# Side-chain requirements for a nanobody against a DUF1636 protein

A surface that mixes small nonpolar residues with charges of both signs poses a difficult chemical problem, because a binder must fit closely against it while finding partners for the polar groups it covers. The site examined here, on a DUF1636 domain-containing protein from Alphaproteobacteria, was such a surface. The binder was a 122-residue nanobody. Every structure and outcome below was computed from a predicted interface, and none was measured.

Target sequence: MAGRVAVCIGCEGGTALADALGTKMEVERAHCMNACARPVCLSVREEGKAAYLFGDVDPSLAGEVEVFLGLYDAAKKGIITDARALERLRFKLIGRIPA

Starting nanobody: QVQLVESGGGLVQAGGSLRLSCAASGRTDSISFIGWFRQAPGKERDIVAAIVIRPDYTYYADSVKGRFTISRDNAKNTVYLQMNSLKPEDTAVYYCNAIFPDSSRRRRETSWGQGTQVTVSS

A model of the two together, with the target as the first chain:
Amino acid sequence: MAGRVAVCIGCEGGTALADALGTKMEVERAHCMNACARPVCLSVREEGKAAYLFGDVDPSLAGEVEVFLGLYDAAKKGIITDARALERLRFKLIGRIPA
Amino acid sequence: QVQLVESGGGLVQAGGSLRLSCAASGRTDSISFIGWFRQAPGKERDIVAAIVIRPDYTYYADSVKGRFTISRDNAKNTVYLQMNSLKPEDTAVYYCNAIFPDSSRRRRETSWGQGTQVTVSS
């Protein structure tokens, strides 16, 4: 199954991002990811795979997010080895948590 | 329920061209992402190019920029990968995939084709 996407809705702009992505995928609406200094926060996780946390994500990055999800879904352990594939999103990475 | 069938692979000399096709069937109106990936022997599957639908966003890996073009024919539910100036390092099995919501819209689903071999000889 594809990884789970969560968007912080407790920060400015979070509801708009969650709505935009929600037309295409299930989005968990979270209240705090301890990254409100960089709204909007988005995390992706799946059991057995690395988890990713991004900040400063807005609706204009939706294309890059979907490319990331395609890469994440295709990667056996969720590791994206070439960050250039993330385009602008690569500069938004807060952290990657090992599986 | 999206089925994907790749075609157009084959043996070609370096500098040559091929056009790969990915024909989609089933719930094709729900597709949000169609991508081409490739896997060389002993390597992981890497993204080559992709189209995100709404907004219309196109991605190319650096290794293929300027040589490969991804395009879509909505009437035929087919995505193409035009591959020009082929190099031996482009040799791989090429896979098409698609991402779409399941019927409940609670999960993303991914479908893969079975792959088509591209071999570029020097």
């Amino acid at each position: 199954m594809a990884g789970r996407v969560a968007v912080c809705i407790g920060c400015e702009g979070g509801t708009a991002l969650a709505d935009a992505l929600g037309t295409k995928m299930e989005v968990e609406r979270a209240h705090c990811m301890n990254a409100c200094a960089r709204p909007v926060c988005l995390s992706v996780r799946e059991e057995g795979k690395a988890a990713y946390l991004f900040g400063d994500v807005d609706p204009s990055l939706a294309g890059e997010v979907e490319v990331f999800l395609g890469l994440y879904d295709a990667a056996k352990k969720g590791i994206i080895t070439d960050a250039r594939a993330l385009e602008r999103l690569r500069f938004k990475l807060i952290g990657r948590i090992p599986a | 329920q999206v089925q994907l069938v790749e075609s157009g692979g084959g043996l070609v000399q370096a500098g040559g061209s091929l056009r790969l096709s990915c024909a989609a069937s089933g719930r094709t109106d729900s597709i949000s992402f169609i991508g081409w990936f490739r896997q060389a022997p002993g390597k992981e599957r890497d993204i080559v190019a992709a189209i995100v639908i709404r907004p219309d966003y196109t991605y190319y890996a650096d290794s293929v920029k300027g040589r490969f073009t991804i395009s879509r024919d909505n009437a035929k539910n087919t995505v193409y990968l035009q591959m020009n100036s082929l190099k031996p390092e482009d040799t791989a099995v090429y896979y098409c995939n698609a991402i779409f919501p399941d019927s409940s819209r609670r999960r993303r689903e991914t479908s893969w084709g079975q792959g088509t071999q591209v071999t570029v000889s020097s």

Residues are numbered sequentially along each chain, without an antibody numbering scheme. At the start, the binder's CDR1, CDR2 and framework lay mainly against the target helix carrying Glu66, Val67 and Gly70, while CDR3 reached the target's N-terminus and the segment around Met25. A script chose the mutations. Each variant was compared with the parent sequence, meaning the best design so far, and its mutations were kept only if it improved on that parent.

## 1. Ser32 to His, Arg108 to Glu

The binder with Ser32 to His and Arg108 to Glu was predicted to underperform the parent sequence by a wide margin. No reliable pose emerged. In the parent, Ser32 of CDR1 touched target Lys24, while Arg108 of CDR3 hydrogen-bonded to the backbone of target Gly3 and formed a salt bridge with Asp73. Glutamate would probably repel that aspartate, although the histidine may also have contributed.

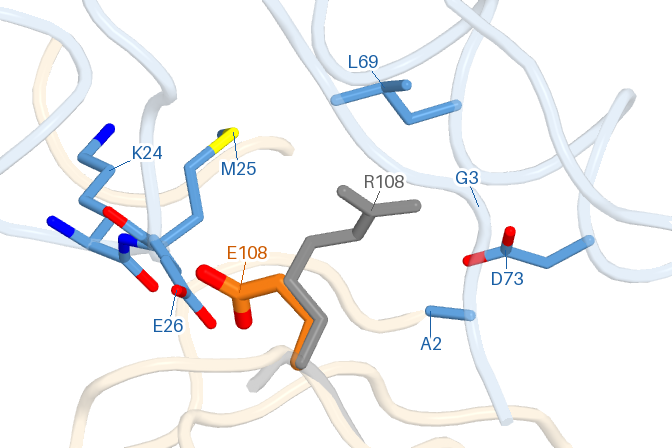
Arg108 to Glu, laid onto the earlier pose near target Gly3, Leu69 and Asp73, with the old side chain gray, the new one orange and target residues blue. The close-ups each come from a single predicted structure, whose polar contacts are dashed; the description keeps to bonds found in a majority of the models.

## 2. Phe33 to Tyr

The binder was modified through Phe33 to Tyr, and its predicted affinity rose. This CDR1 ring stayed against target Gly70, where the absence of a side chain leaves room for it, but shifted from Glu66 toward Val67. Elsewhere, binder Pro55 met target Ala62, and binder Pro101 met target Met25. The new hydroxyl had no evident partner, so the benefit may have come from slight reseating. The variant became the parent sequence.

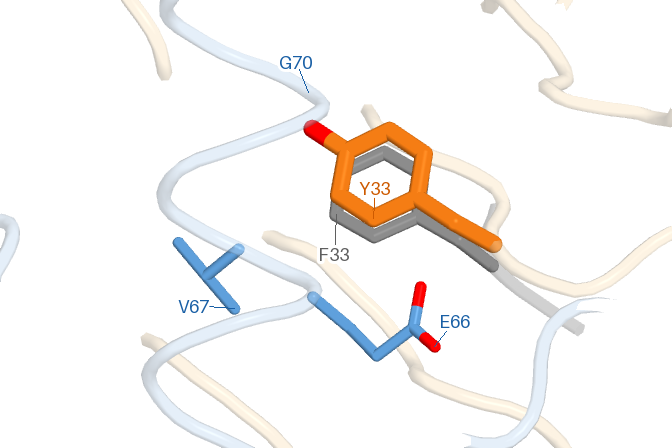
Phe33 to Tyr beside target Glu66, Val67 and Gly70.

## 3. Pro101 to Leu, Arg105 to Lys, Arg108 to Val

With Pro101 to Leu, Arg105 to Lys and Arg108 to Val, computed affinity fell steeply. The complex could not be modelled with confidence. In the parent, Pro101 rested on target Lys24 and Met25, and Arg105 made a backbone hydrogen bond with target Glu26. Valine could not reproduce the salt bridge of Arg108, and losing proline may have loosened CDR3, but these effects were not separable.

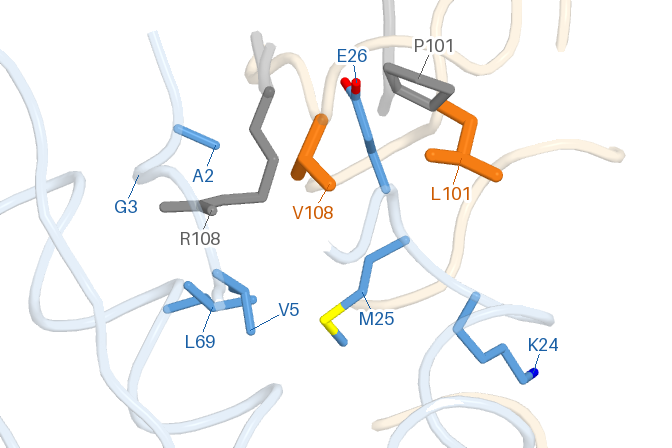
Arg108 to Val and Pro101 to Leu, with target Gly3, Lys24, Met25 and Leu69.

## 4. Pro55 to Tyr, Ile99 to Val, Pro101 to Tyr

When Pro55 to Tyr, Ile99 to Val and Pro101 to Tyr were applied, modelled binding weakened greatly. In CDR2, Tyr55 kept the proline's contact with target Ala62 and reached the backbone of Ala20. In CDR3, Tyr101 extended to target Glu26, but the shorter Val99 only grazed target Gly70, which isoleucine had covered. The new contacts may not have repaid the looser packing and the loss of two rigid prolines.

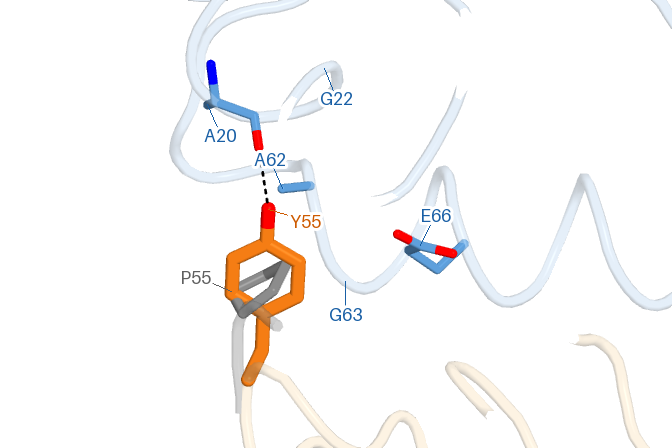
Pro55 to Tyr among target Ala20, Ala62, Gly63 and Glu66.

## 5. Ser32 to Ala, Tyr57 to Asn

Once Ser32 to Ala and Tyr57 to Asn were introduced, the prediction was looser binding. Tyr57 of CDR2 had covered target Gly63, Glu64 and Val67 and hydrogen-bonded to Glu87, whereas asparagine held no lasting contact. Ala32 touched target Lys24 in place of a marginal contact with Glu66. The missing ring was the likelier cause, though it was not tested alone.

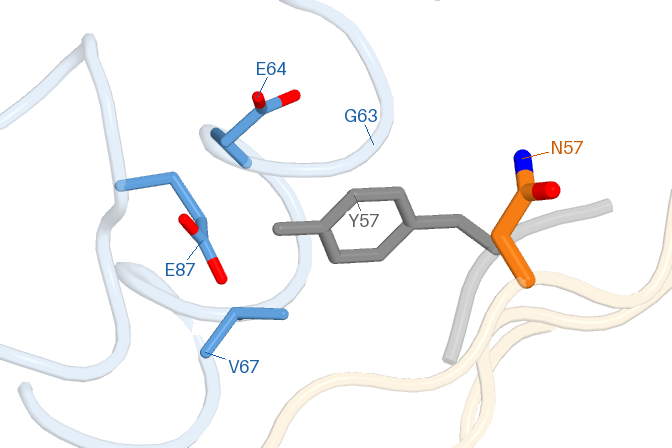
Tyr57 to Asn near target Gly63, Glu64, Val67 and Glu87.

## 6. Arg106 to Tyr

Introducing Arg106 to Tyr left predicted affinity essentially unchanged. Both side chains merely brushed target Glu26, suggesting that this CDR3 position was too peripheral for its charge to matter much. Arginine was retained.

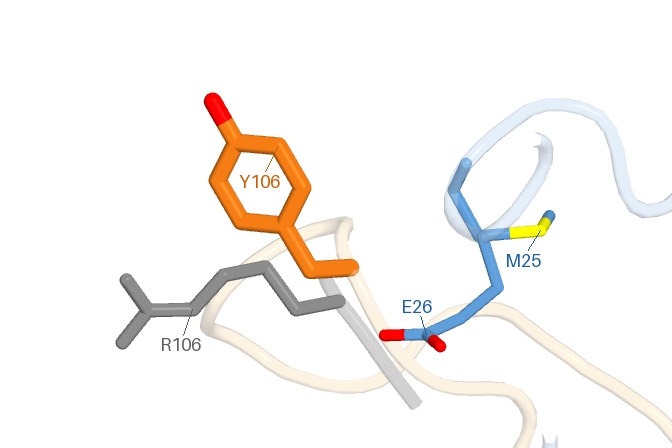
Arg106 to Tyr near target Met25 and Glu26.

## 7. Arg108 to Asn, Glu109 to Lys

The binder with Arg108 to Asn and Glu109 to Lys was predicted to outbind the parent sequence by a wide margin. Asn108 gave up the salt bridge to target Asp73 but paired its backbone with target Ala2 and Gly3, and also hydrogen-bonded to the backbones of Gly3 and Glu26. Lys109 lay against target Met1, whereas glutamate had lacked a stable partner. A compact amide plausibly let CDR3 settle against the exposed target backbone. Both mutations were carried forward.

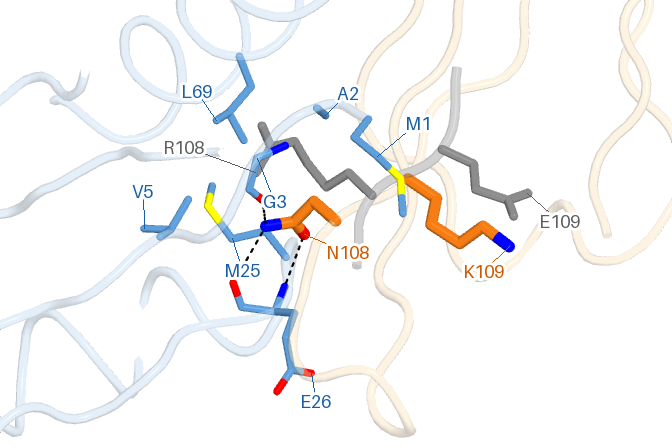
Arg108 to Asn and Glu109 to Lys, with target Met1, Ala2, Gly3 and Glu26.

## 8. Val52 to Asn, Pro101 to Asn

Through Val52 to Asn and Pro101 to Asn, the binder lost much of its predicted affinity. Asn52 in CDR2 gained a hydrogen bond to target Glu66 but lost the valine's contact with Gly63. Asn101 stayed on target Glu26 but no longer covered Met25. Burying amides costs water contacts, and the new bond probably did not offset that cost and the lost nonpolar packing.

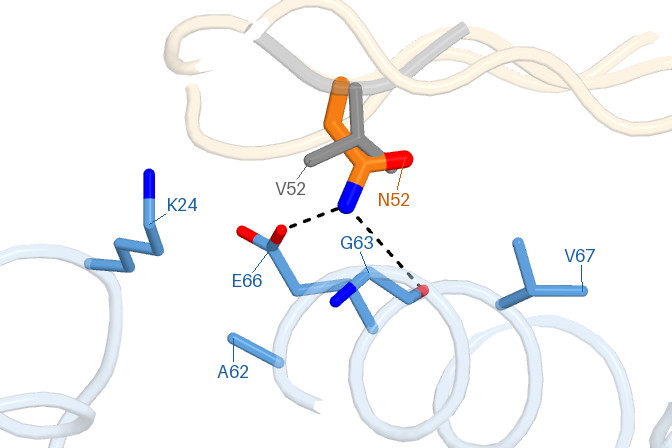
Val52 to Asn beside target Gly63, Glu66 and Val67.

## 9. Tyr33 to Phe, Lys109 to Glu, Thr110 to Ser

With Tyr33 to Phe, Lys109 to Glu and Thr110 to Ser, computed affinity held roughly steady. Phe33 covered target Glu66, Val67 and Gly70 as tyrosine had, Ser110 preserved the hydrogen bond to target Asp73, and Glu109 drew back from target Met1. Unless opposing effects cancelled, the hydroxyl at 33 was dispensable here, and the gain in variant 7 owed more to Asn108 than to Lys109. The parent sequence was kept.

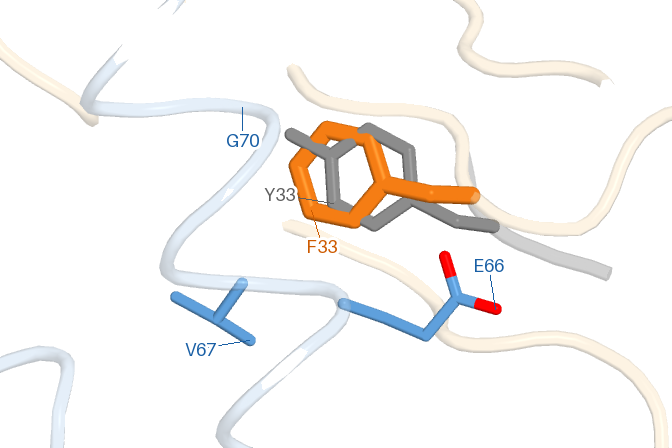
Tyr33 to Phe against target Glu66, Val67 and Gly70.

## 10. Tyr59 to Arg

When Tyr59 to Arg was applied alone, predicted binding weakened severely. No dependable pose was obtained. This CDR2 tyrosine had rested on target Ala85 and Glu87. Although arginine could in principle pair with the glutamate, the patch apparently favored a flat, neutral ring, perhaps because target Arg84 and Arg88 lay nearby.

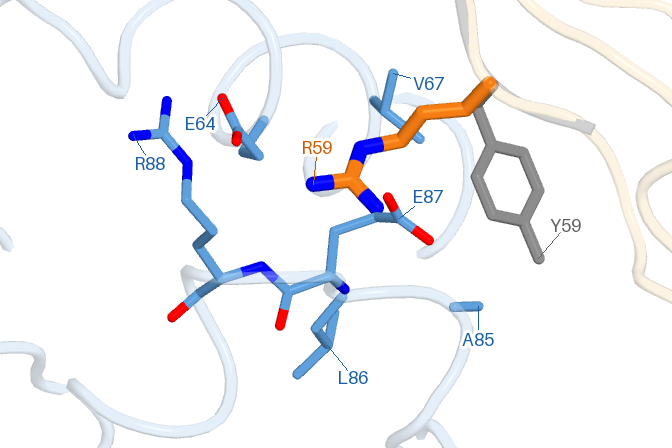
Tyr59 to Arg, laid onto the earlier pose near target Ala85, Glu87 and Arg88.

## 11. Tyr59 to Lys, Ile99 to Leu

Once Tyr59 to Lys and Ile99 to Leu were introduced, much looser binding was expected. The binder again lacked a credible placement. Lysine, like arginine, put a flexible cation where the ring had been. Ile99 had packed against target Ala2 and Leu69, but any effect of leucine's different branching could not be distinguished.

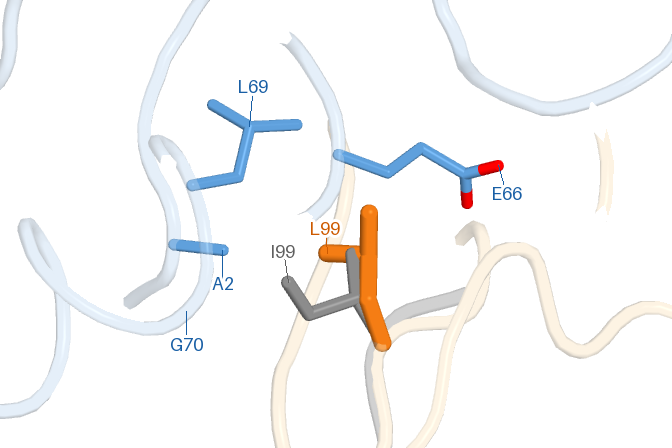
Ile99 to Leu, laid onto the earlier pose near target Ala2, Leu69 and Gly70.

## 12. Pro101 to Phe, Asn108 to Arg

Introducing Pro101 to Phe and Asn108 to Arg decreased predicted affinity. Phe101 kept the proline's contacts with target Met25 and Glu26. Arg108 recovered the salt bridge to target Asp73 but lost the backbone pairing with Ala2 and Gly3 and the bond to Glu26. This suggested that the backbone network was worth more than the ion pair, although phenylalanine may have shared responsibility.

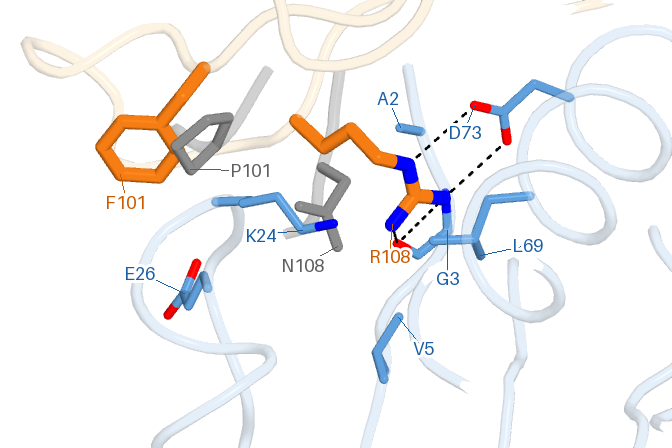
Asn108 to Arg and Pro101 to Phe, with target Ala2, Gly3, Glu26 and Asp73.

## 13. Tyr57 to Asp, Tyr59 to Arg, Pro101 to Asp

The binder with Tyr57 to Asp, Tyr59 to Arg and Pro101 to Asp was predicted to fall far short of the parent sequence. Its pose was uncertain. Both CDR2 tyrosines were gone, and the aspartates would have faced target Glu64 and Glu26, inviting repulsion. Arg59 had already been damaging alone, so their added cost was unknown.

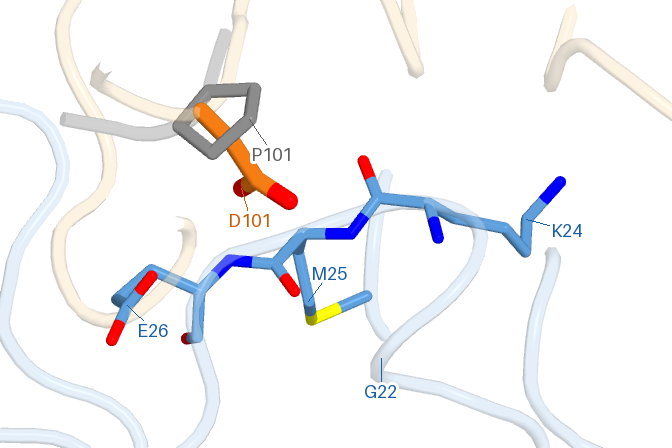
Pro101 to Asp, laid onto the earlier pose near target Lys24, Met25 and Glu26.

## 14. Ile53 to Leu, Tyr59 to Arg, Ser103 to Tyr

The binder was altered through Ile53 to Leu, Tyr59 to Arg and Ser103 to Tyr, and its predicted affinity dropped sharply. No trustworthy complex resulted. In the parent, the Ile53 backbone hydrogen-bonded to target Lys24, and Ser103 bonded to target Glu26. Arg59 could have accounted for the whole loss, so little was learned about the other two.

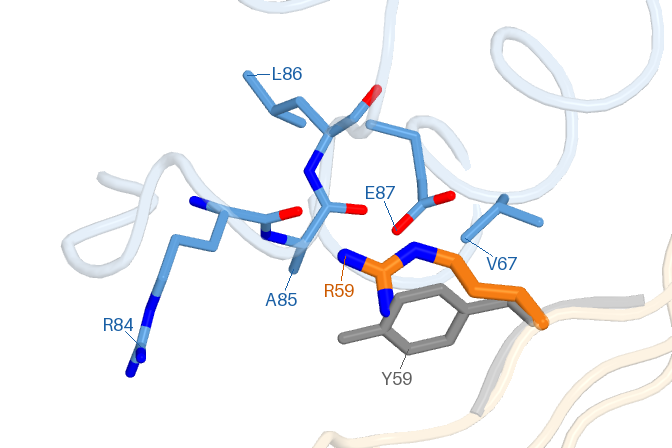
Tyr59 to Arg, laid onto the earlier pose beside target Arg84, Ala85 and Glu87.

## 15. Ser32 to Asn, Arg54 to Ser, Arg105 to Thr

With Ser32 to Asn, Arg54 to Ser and Arg105 to Thr, computed affinity went up. Asn32 kept the serine's hydrogen bond to target Glu66 and added packing on both Glu66 and Lys24. At 54, a backbone hydrogen bond to target Lys24 gave way to simple packing, while neither residue at 105 engaged the target consistently. A better fit at 32, or less positive charge near Lys24, may have helped. All three mutations entered the parent sequence.

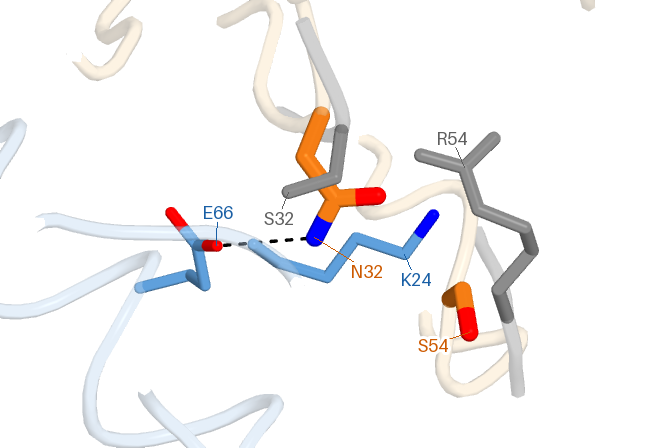
Ser32 to Asn and Arg54 to Ser beside target Lys24 and Glu66.

## 16. Tyr57 to Trp, Asp102 to Lys

When Tyr57 to Trp and Asp102 to Lys were applied, modelled binding weakened greatly. Trp57 touched target Val67 and Glu87 but lost the tyrosine's hydrogen bond to Glu87 and its packing on Gly63 and Glu64. Binder Pro55 also left the helix. Position 102 remained on the fringe of target Glu26, so a poorly fitting indole was the more plausible explanation.

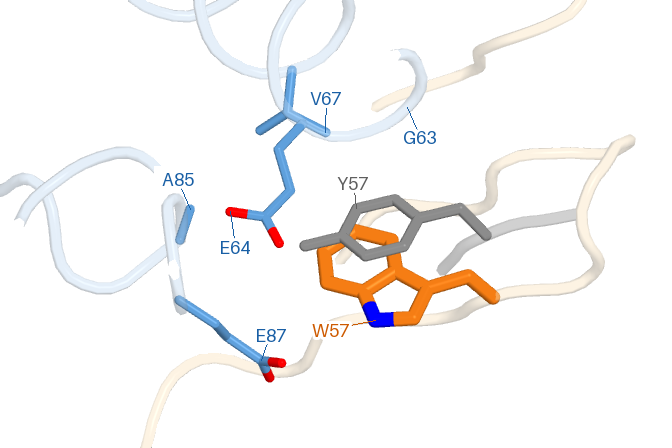
Tyr57 to Trp near target Gly63, Glu64, Val67 and Glu87.

## 17. Asn108 to Tyr

Once Asn108 to Tyr was introduced, the prediction was far looser binding. The ring reached target Val5 and Leu69, and the backbone paired with Gly3, but the hydrogen bonds to Ala2 and Glu26 disappeared. Binder Ile99 also lost contact with target Ala2 and Gly70. The added bulk seemed to displace CDR3 from its close fit.

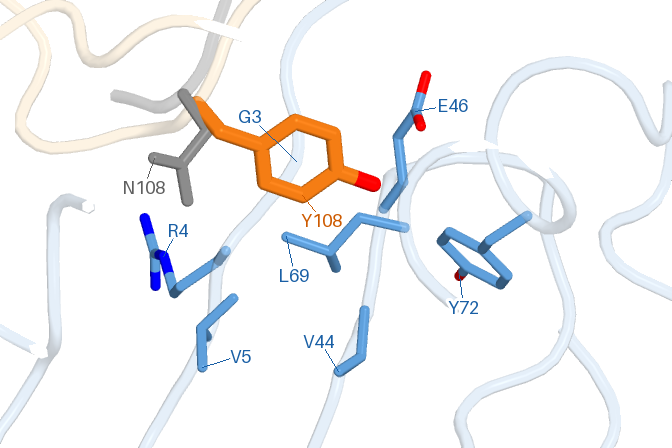
Asn108 to Tyr among target Gly3, Val5 and Leu69.

## 18. Arg107 to Ser, Lys109 to His

Introducing Arg107 to Ser and Lys109 to His lowered predicted affinity. Despite lying near the like charge of target Arg4, Arg107 had formed a salt bridge with target Glu46 and a hydrogen bond to the Ala2 backbone. Serine made neither, and His109 scarcely reached target Met1. Because position 109 had appeared tolerant in variant 9, losing the arginine probably mattered more.

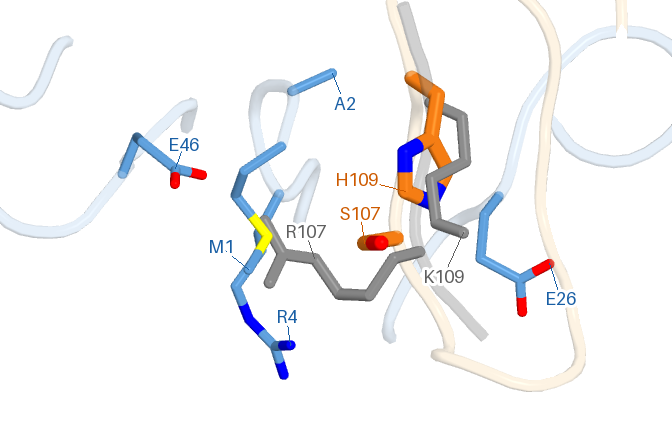
Arg107 to Ser and Lys109 to His, with target Met1, Ala2, Arg4 and Glu46.

## What the target favored

Variant 15 was the best design overall, with a confidently modelled interface and predicted binding far better than at the start. It combined Ser32 to Asn, Phe33 to Tyr, Arg54 to Ser, Arg105 to Thr, Arg108 to Asn and Glu109 to Lys.

Final nanobody: QVQLVESGGGLVQAGGSLRLSCAASGRTDSINYIGWFRQAPGKERDIVAAIVISPDYTYYADSVKGRFTISRDNAKNTVYLQMNSLKPEDTAVYYCNAIFPDSSTRRNKTSWGQGTQVTVSS

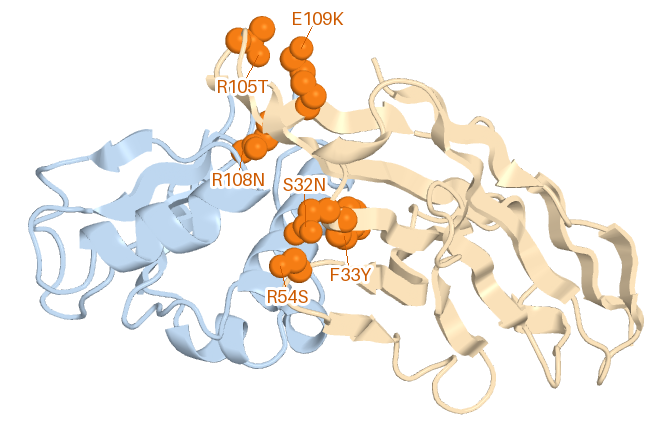
The final complex, with the target pale blue, the binder pale orange and side chains that differ from the start as orange spheres.

Along the target helix and the adjoining Ala85 and Glu87, the predictions favored an aromatic ring at binder position 33 and tyrosines at 57 and 59. Val52, Ile99 and Pro101 supplied compact nonpolar packing, although none was changed alone. Framework contacts remained in place, with binder Phe37, Ile47 and Trp112 against target Leu71 or Ala74, and binder Asp62 paired with target Arg84.

Around the target's N-terminus, the predictions favored a small amide at binder position 108 to bond with exposed backbone, arginine at 107 to reach target Glu46, and a hydroxyl at 110 for target Asp73. Asn32 fitted between target Lys24 and Glu66, while binder positions 106 and 109 appeared more permissive.

The clearest changes to avoid, each predicted to be costly on its own, were arginine at 59 and tyrosine at 108. Combined mutations also argued against lysine at 59, acidic or nonpolar residues at 108, and replacing Tyr57 or Pro101.